This site on YtxJ, a bacillithiol system redox-active protein from Bacillaceae, poses a problem of mixed chemistry. Exposed leucines and an isoleucine lie among histidines, glutamates, a lysine and an arginine, and covering greasy side chains in such company risks stripping water from charged ones.

The target sequence: MIKLISSEREWEELIQEQTTFFVLKHSLTCPISSNAKREYERFSEKSETPCYLLHVQEARQLSNLIQTKYKVRHESPQALCFKQKKAVWHASHHNITEKALQNVVKEL

The starting binder, a nanobody (VHH): EVQLVESGGGLVQPGGSLRLSCTASGMTYERYLMGWYRQAPGNQRELAATIFYNGNIDYADSVKGRFTISRDKNTVYLQMNSLKPEDTAVYYCHLAVIIGVLTEVHYWGQGTQVTVSS

This is the structural model for those sequences.
Amino acid sequence: MIKLISSEREWEELIQEQTTFFVLKHSLTCPISSNAKREYERFSEKSETPCYLLHVQEARQLSNLIQTKYKVRHESPQALCFKQKKAVWHASHHNITEKALQNVVKEL
Amino acid sequence: EVQLVESGGGLVQPGGSLRLSCTASGMTYERYLMGWYRQAPGNQRELAATIFYNGNIDYADSVKGRFTISRDKNTVYLQMNSLKPEDTAVYYCHLAVIIGVLTEVHYWGQGTQVTVSS
Repeated sequence: MIKLISSEREWEELIQEQTTFFVLKHSLTCPISSNAKREYERFSEKSETPCYLLHVQEARQLSNLIQTKYKVRHESPQALCFKQKKAVWHASHHNITEKALQNVVKEL
Repeated sequence: EVQLVESGGGLVQPGGSLRLSCTASGMTYERYLMGWYRQAPGNQRELAATIFYNGNIDYADSVKGRFTISRDKNTVYLQMNSLKPEDTAVYYCHLAVIIGVLTEVHYWGQGTQVTVSS
């Protein structure tokens, strides 16, 4: 099940509570982001790893924090995997597929 | 039922100004984005400007400094200054409503023509 995250405070709680999780930066204005969201939904239905989503337009400060704190250039759509408080994987645009996400889980 | 009503297009000389407006009637949700896309003949529809309900604004690079988006309740405005022939396009109002973590609904206006020509 995918959960919404919007604020820096919610992010700080998340990073303290979860050892491993995914987050999708979803854009309300990009058709490619809709495709990526569908792929992410399919993955989340089959995975036990926690999955989160933020809307870039709503969560601008959090989206920027992810770029600056973890040194991952912002893109939209963008999927990231976090492990032990570090960004260990990311993909953007058409590279966000159910298969790619499944492969990340296999190598955790 | 949500309806988008656009107005304000027209013909203007280069360097001129126009102000577009779009009103979302029937809107009952508070978490939404409104904005403007434009489409020139032979091109794909492209984003020009957006404003989120919390005040977050984004502009396309091609219009920054010349276009200003603003909102008053459920009406969004696009003030277009220093217009160029390249701004000639049909401008479409866009509404995206967030109604759940995985659910968003998109609405489009019928489009209004903006022509910048000598």

All structures and outcomes here are computed predictions, not assay measurements. Residues are numbered sequentially along each chain, not by an antibody scheme. Each step makes replacements in the best binder so far, the incumbent, and they are carried forward only if the result outranks it.

## Step 1: CDR2 and CDR3

With Asp58Glu, Ile98Ala and Val101Lys, the nanobody is predicted to bind more weakly. The longer acid keeps the salt bridge to target Arg60 and adds a hydrogen bond to target Gln57. In CDR3, however, alanine gives up isoleucine's packing against target Leu28 and His55, and lysine leaves target Ile2 and Leu4 to graze His55. Lost hydrophobic contact probably outweighs the polar gain.

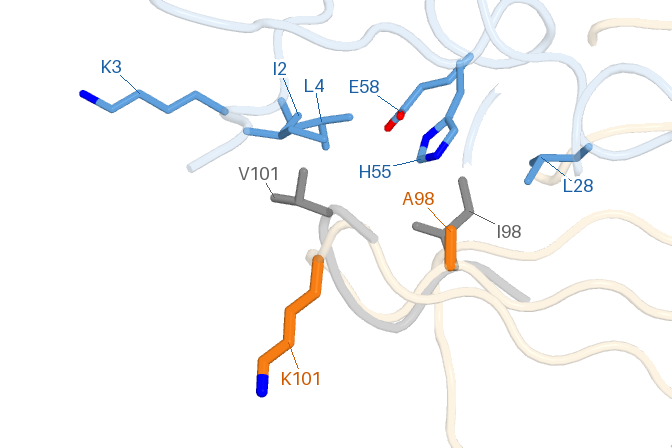
Val101Lys and Ile98Ala are shown with old side chains gray, new ones orange, and target residues, including Ile2, Leu4, Leu28 and His55, blue. These views use one predicted model apiece and draw its polar contacts as dashes; only those that persist from model to model count as bonds in the text.

## Step 2: Smaller CDR3 side chains

Ile98Val and Val101Ala make the modelled interaction stronger, and this becomes the incumbent. Binder Val98 keeps target Leu28 but lets go of His55, while binder Ala101 keeps target Leu4 but not Ile2. Reduced contact does not explain a gain, though smaller nonpolar groups may let the loop settle more easily.

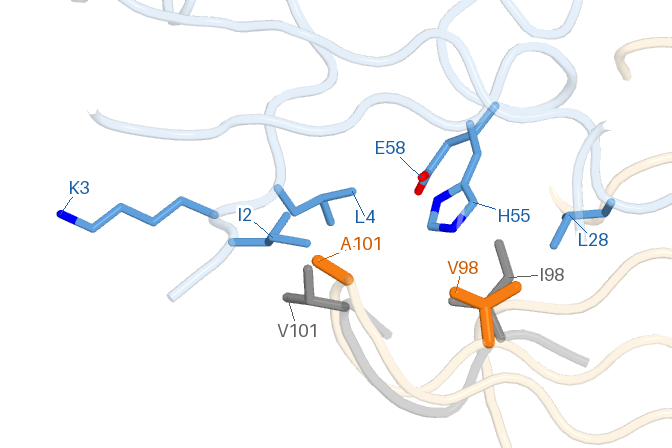
Val101Ala and Ile98Val appear with target Ile2, Leu4, Leu28 and His55.

## Step 3: Proline and arginine

Arg31Pro with Gly100Arg is far inferior by the score. CDR1 loses its salt bridge to target Glu58, and the new CDR3 arginine finds no steady partner where glycine brushed target His55. The interface also rearranges, with binder Tyr32 meeting target Leu28 as binder Phe52 leaves it. Either replacement could alter a loop's backbone.

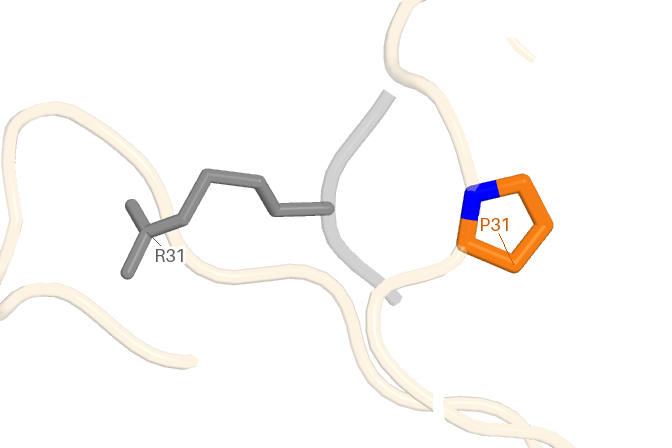
Arg31Pro is shown with the old binder laid onto the new pose.

## Step 4: Positions 50, 53 and 100

Thr50Ile, Tyr53Phe and Gly100Asp weaken the modelled interaction. In CDR2, isoleucine only skims target Thr29 and Gln57, and phenylalanine rests against target Glu58 without the hydrogen bond that tyrosine made. The aspartate has no lasting contact, and binder Leu33 and Leu47 come off target Thr29. The new side chains seem to offer little in return.

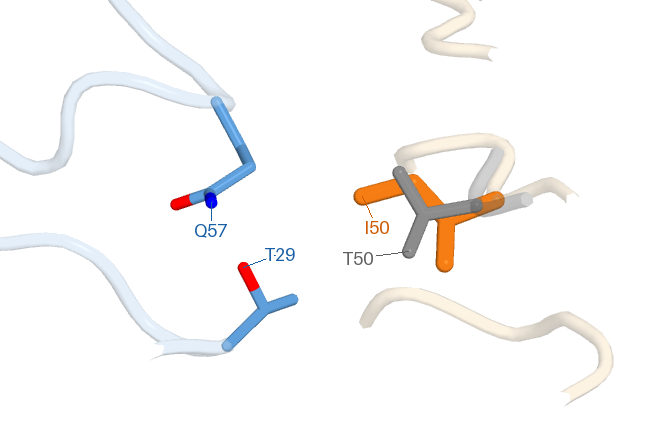
Thr50Ile is drawn beside target Thr29 and Gln57.

## Step 5: CDR1 and CDR2

Arg31Gln, Asn54Arg and Asn56Phe give a design predicted to bind far more weakly. It cannot be placed reliably, so its contacts are unknown. In the incumbent, the arginine pairs with target Glu58, and the two asparagines hydrogen-bond to the target backbone at Glu58 and Gln57. Disturbing this whole polar cluster is a likely cause.

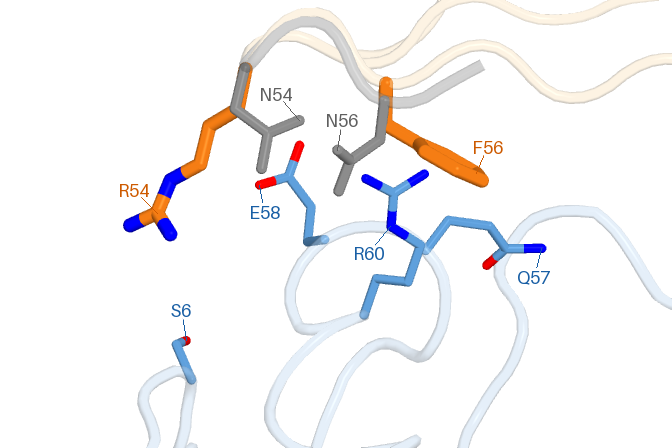
Asn56Phe and Asn54Arg appear with target Ser6, Gln57, Glu58 and Arg60.

## Step 6: Positions 54, 101 and 102

The modelled interaction gets much weaker with Asn54Gln, Ala101Thr and Leu102Glu, and no trustworthy pose emerges. Binder Leu102 previously lay against target Ile2 and Glu41, so glutamate there could meet a like charge. Lengthening binder Asn54 may also spoil its backbone hydrogen bond, while threonine brings a hydroxyl to where alanine met target Leu4.

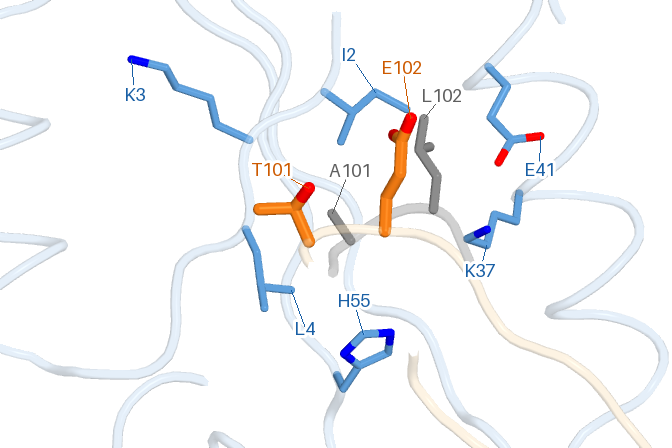
Leu102Glu and Ala101Thr are shown with target Ile2, Leu4, Lys37 and Glu41.

## Step 7: Two aromatics

Arg31Phe plus Gly100Trp is far inferior by the score. The binding geometry is uncertain, leaving only the old contacts to reason from. Phenylalanine cannot supply a charge for target Glu58, and tryptophan puts great bulk where CDR3 had no side chain.

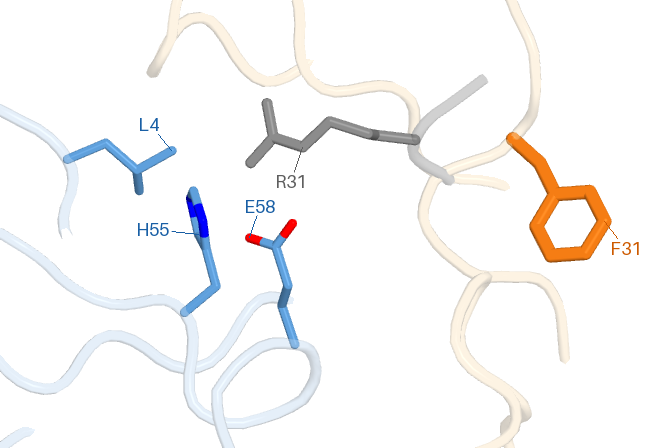
Arg31Phe, with the variant laid onto the earlier design's pose, is drawn with target Leu4, His55 and Glu58.

## Step 8: Polar groups in CDR3

Val98Thr and Leu102Asp leave the nanobody predicted to bind much more weakly. Threonine, similar in shape to valine, holds target Leu28 and adds His55. Aspartate loses leucine's packing with target Ile2 and Glu41, along with the backbone hydrogen bond to target Lys37, and makes only glancing contacts. That makes the short acid the likelier culprit, although it is not tested alone.

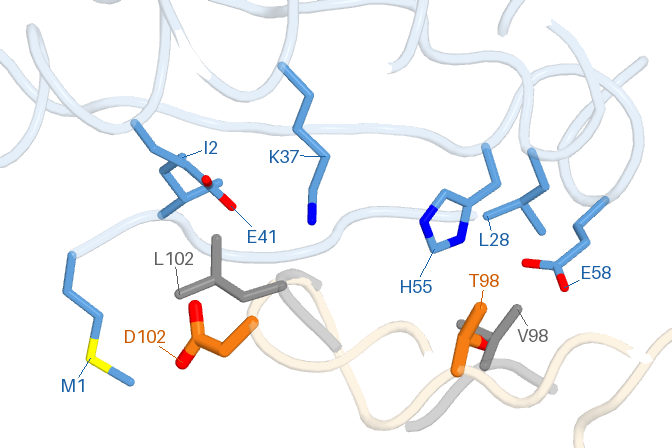
Leu102Asp and Val98Thr appear with target Ile2, Leu28, Lys37, Glu41 and His55.

## Step 9: All three loops

Together, Arg31Leu, Tyr53Asp and Leu102Tyr greatly weaken the modelled interaction. There is no dependable complex to inspect. Target Glu58 stands to lose both a salt bridge and a hydrogen bond while gaining an acidic neighbor, and a tyrosine ring may not fit leucine's place beside target Ile2.

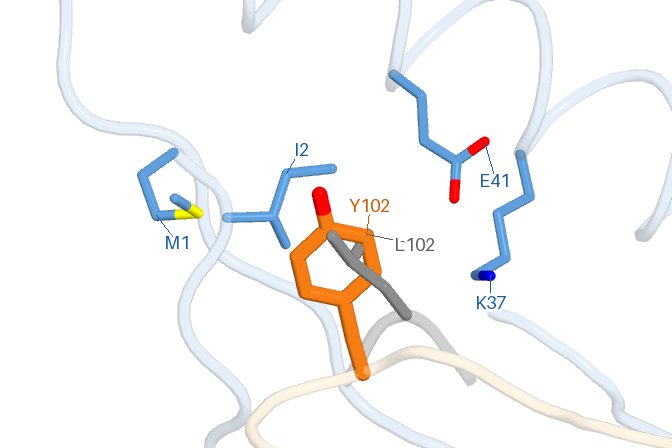
Leu102Tyr is shown among target Met1, Ile2, Lys37 and Glu41.

## Step 10: The flanks of CDR3

Ala96Val with Val105Thr is superior by the score, and both are carried forward. Binder Val96 reaches target Leu28, where alanine had no steady contact, while position 105 stays off the target. Binder Val98 and Ala101 also pick up target His55 and Ile2, respectively, although binder Leu33 and Leu47 leave target Thr29. Better burial of the target's Leu28 plausibly helps, but the threonine may contribute indirectly.

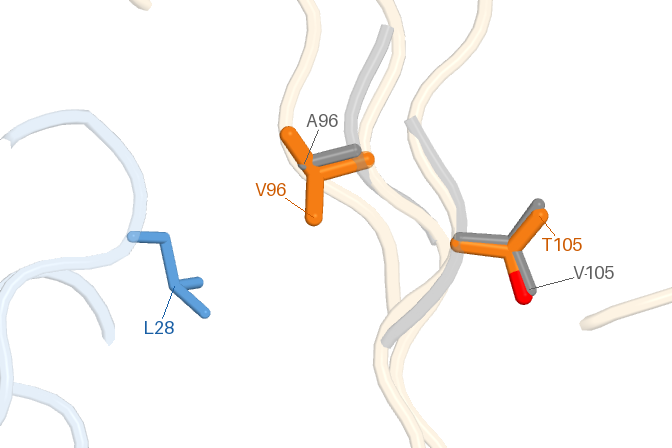
Ala96Val and Val105Thr are drawn with target Leu28.

## Step 11: Positions 96, 98 and 100

Val96Ala, Val98Ile and Gly100Thr make the modelled interaction much weaker. Alanine surrenders the new contact with target Leu28. Isoleucine meets the same target Leu28 and His55 as valine did, and threonine merely grazes His55, so neither appears to compensate.

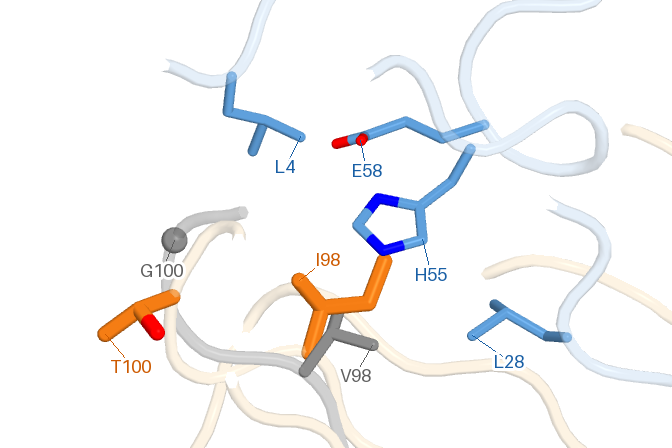
Val98Ile and Gly100Thr appear with target Leu4, Leu28, His55 and Glu58.

## Step 12: Proline and lysine

A design carrying Asp58Pro and Gly100Lys is predicted to bind far more weakly, and its placement is unresolved. Proline removes the acid that paired with target Arg60 and could distort the CDR2 backbone. Lysine replaces a glycine lying close to target Leu4 and His55, where there may be little use for a long cation.

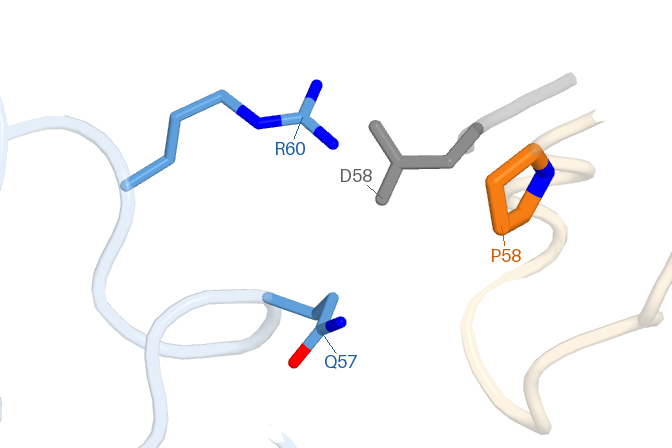
Asp58Pro is shown beside target Gln57 and Arg60.

## Step 13: Positions 53 and 101

Tyr53Phe and Ala101Val produce a design far inferior by the score. Either ring only brushes target Glu58. Valine keeps alanine's contacts with target Ile2 and Leu4 and adds Lys3, but binder Val98 loses target His55. The branched side chain may nudge CDR3 out of place, though these modest shifts do not readily explain so large a drop.

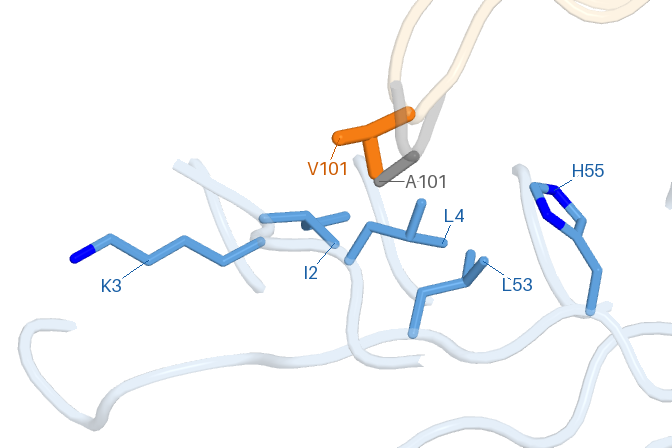
Ala101Val is drawn with target Ile2, Lys3, Leu4, Leu53 and His55.

## Step 14: Positions 31, 58 and 100

With Arg31Lys, Asp58Val and Gly100Leu, the modelled interaction gets far weaker. Lysine retains the positive charge yet fails to hold target Glu58, and valine cannot pair with target Arg60, so both salt bridges go. Leucine finds no stable contact, while binder Val96 and Val98 lose target Leu28 and His55, respectively. In this combination, at least, conserving charge does not conserve the bridge.

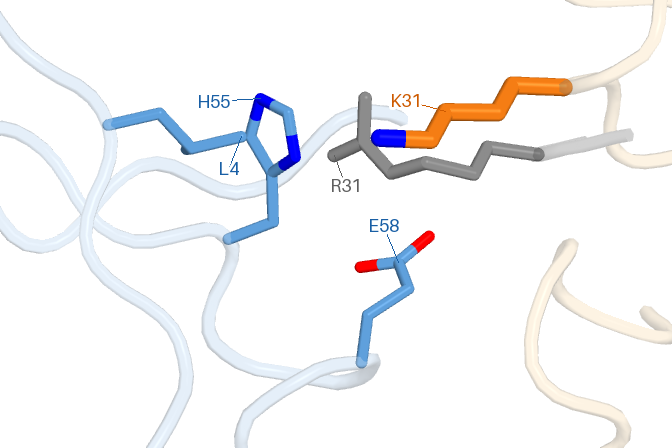
Arg31Lys appears with target Leu4, His55 and Glu58.

## Step 15: Positions 34, 53 and 57

Met34Ile, Tyr53Ser and Ile57Thr yield a nanobody predicted to bind more tightly, which becomes the incumbent. None of the new residues touches the target steadily. Position 34 in CDR1 made no steady contact before either, and CDR2 gives up a faint touch on target Glu58 and a backbone hydrogen bond to target Arg60. The contacts leave this gain unexplained; an effect on loop shape is one possibility.

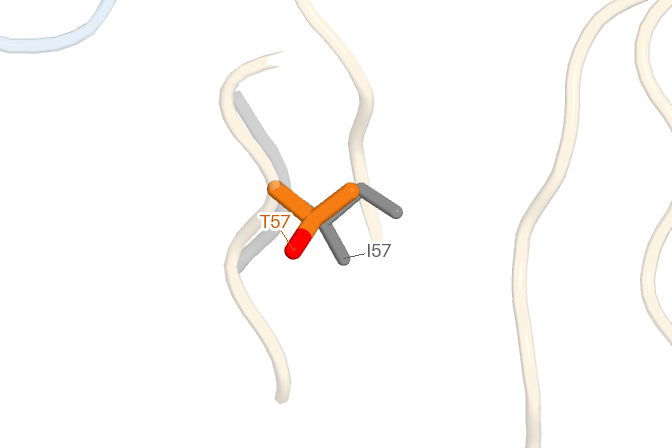
Ile57Thr is shown with no target residue near enough to draw.

## Step 16: Positions 52, 101 and 102

Phe52Met, Ala101Ser and Leu102Asn are, as a set, far inferior by the score. Methionine keeps phenylalanine's target partners, Leu28, Gln57 and Glu58. Serine trades packing against target Ile2, Leu4 and Leu53 for a hydrogen bond to the Ile2 backbone, and asparagine hydrogen-bonds to target Glu41 instead of packing against it. Binder Tyr37 also loses its bond to target Thr29. The new hydrogen bonds, which must compete with water, apparently do not repay these losses.

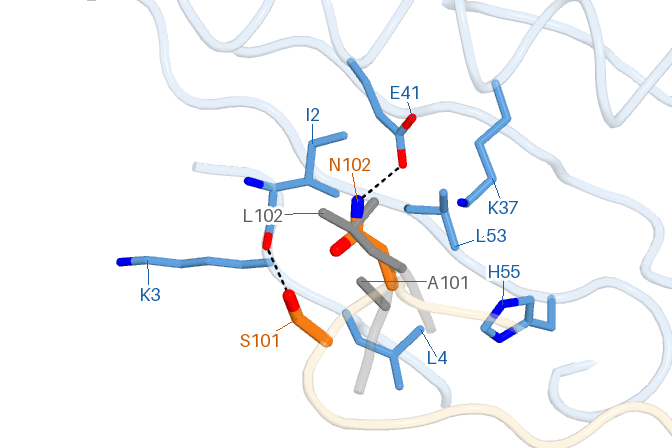
Ala101Ser and Leu102Asn are drawn with target Ile2, Leu4, Lys37, Glu41 and Leu53.

## Step 17: Rings in CDR1

Arg31Tyr and Leu33Phe sharply weaken the modelled interaction, leaving no reliable pose. Tyrosine cannot reproduce the salt bridge to target Glu58, and phenylalanine may crowd the spot where leucine fitted against target Leu28 and Gln57.

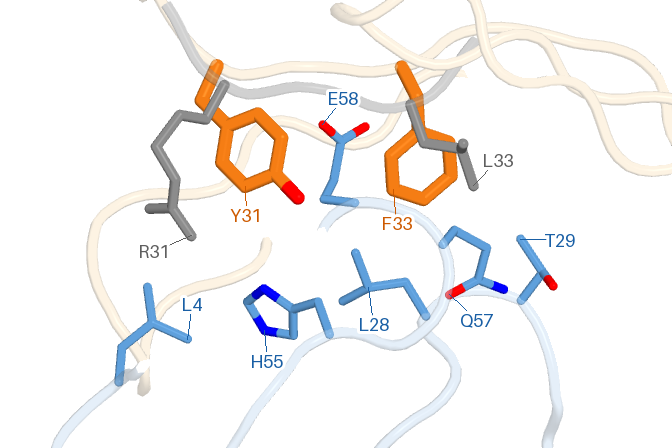
Leu33Phe and Arg31Tyr appear with target Leu28, Thr29, Gln57 and Glu58.

## Step 18: Valine and methionine

After Arg31Val and Leu102Met, the nanobody is predicted to bind much more weakly. Methionine preserves most of leucine's role, including packing with target Ile2 and Glu41. Valine abandons target Glu58, while binder Asp58 loses target Arg60 and binder Tyr32 moves onto target Leu28 and His55. The resemblance to step 3 suggests that binder Arg31 helps set the orientation.

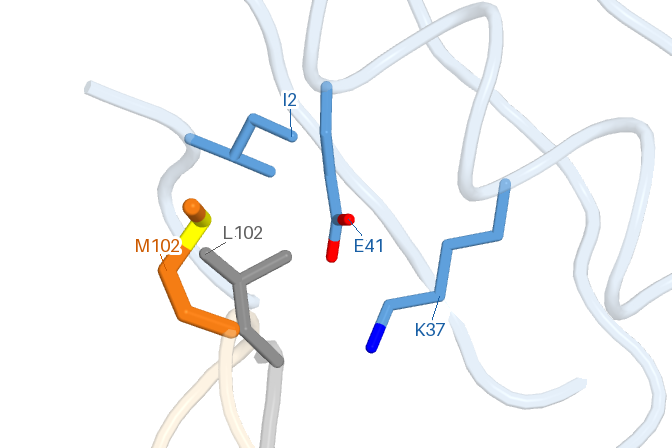
Leu102Met is shown with target Ile2, Lys37 and Glu41.

## Step 19: Branched side chains

Ser53Thr, Val98Ile and Gly100Thr give a result inferior by the score. Binder position 53 remains off the target, isoleucine keeps target Leu28 and His55, and binder Thr100 just skims target Leu4. Binder Ala101 slips off target Leu53, hinting at a small CDR3 displacement. Step 11 shares the two CDR3 replacements and falls further, consistent with a benefit from binder Val96, though the backgrounds differ.

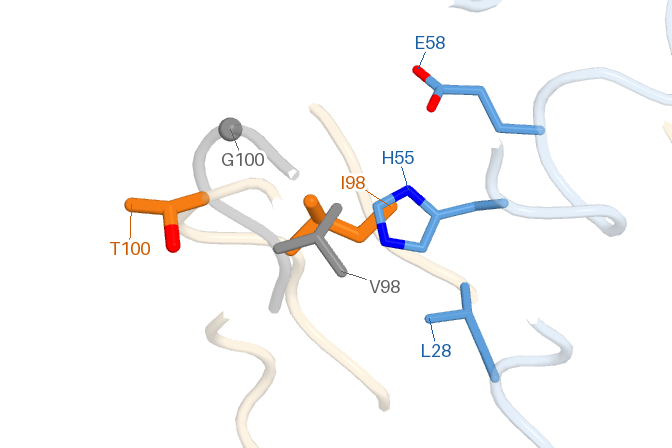
Val98Ile and Gly100Thr are drawn with target Leu28, His55 and Glu58.

## The resulting design and what the target wants

The best design is the incumbent from step 15, far superior to the start by the score and with a confidently predicted interface. It carries Met34Ile, Tyr53Ser, Ile57Thr, Ala96Val, Ile98Val, Val101Ala and Val105Thr.

Its sequence: EVQLVESGGGLVQPGGSLRLSCTASGMTYERYLIGWYRQAPGNQRELAATIFSNGNTDYADSVKGRFTISRDKNTVYLQMNSLKPEDTAVYYCHLVVVIGALTETHYWGQGTQVTVSS

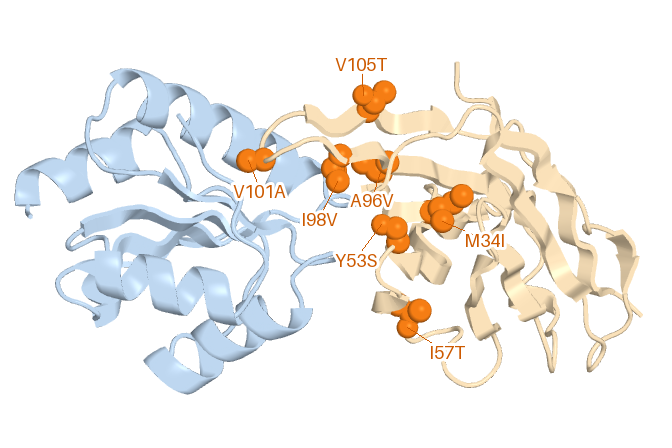
The whole final complex has the target in pale blue, the binder in pale orange, and side chains that differ from the start as orange spheres.

The predictions favor a nonpolar collar around target Leu28, made of binder Leu33, Phe52, Val96 and Val98. Further along CDR3, they favor a small Ala101 against target Ile2, Leu4 and Leu53, followed by an aliphatic Leu102 against target Ile2, Lys37 and Glu41.

Around that packing, they favor matched polar partners: binder Arg31 for target Glu58, and binder Asp58 for target Arg60. Binder Asn54 and Asn56 hydrogen-bond to the target backbone at Gln57 and Glu58. The binder's framework Tyr37 bonds to the backbone of target Thr29, and binder Glu104 engages target His26, Leu28 and Lys37, although neither binder position is varied.

The predictions argue against replacing binder Arg31 or Asp58, adding a side chain at Gly100, or putting polar or larger groups at binder positions 101 and 102. Every step that does so loses, but always with several replacements at once, so these are patterns and not isolated effects. Overall, they favor keeping the salt bridges and backbone hydrogen bonds while adjusting the nonpolar fit by a carbon or two.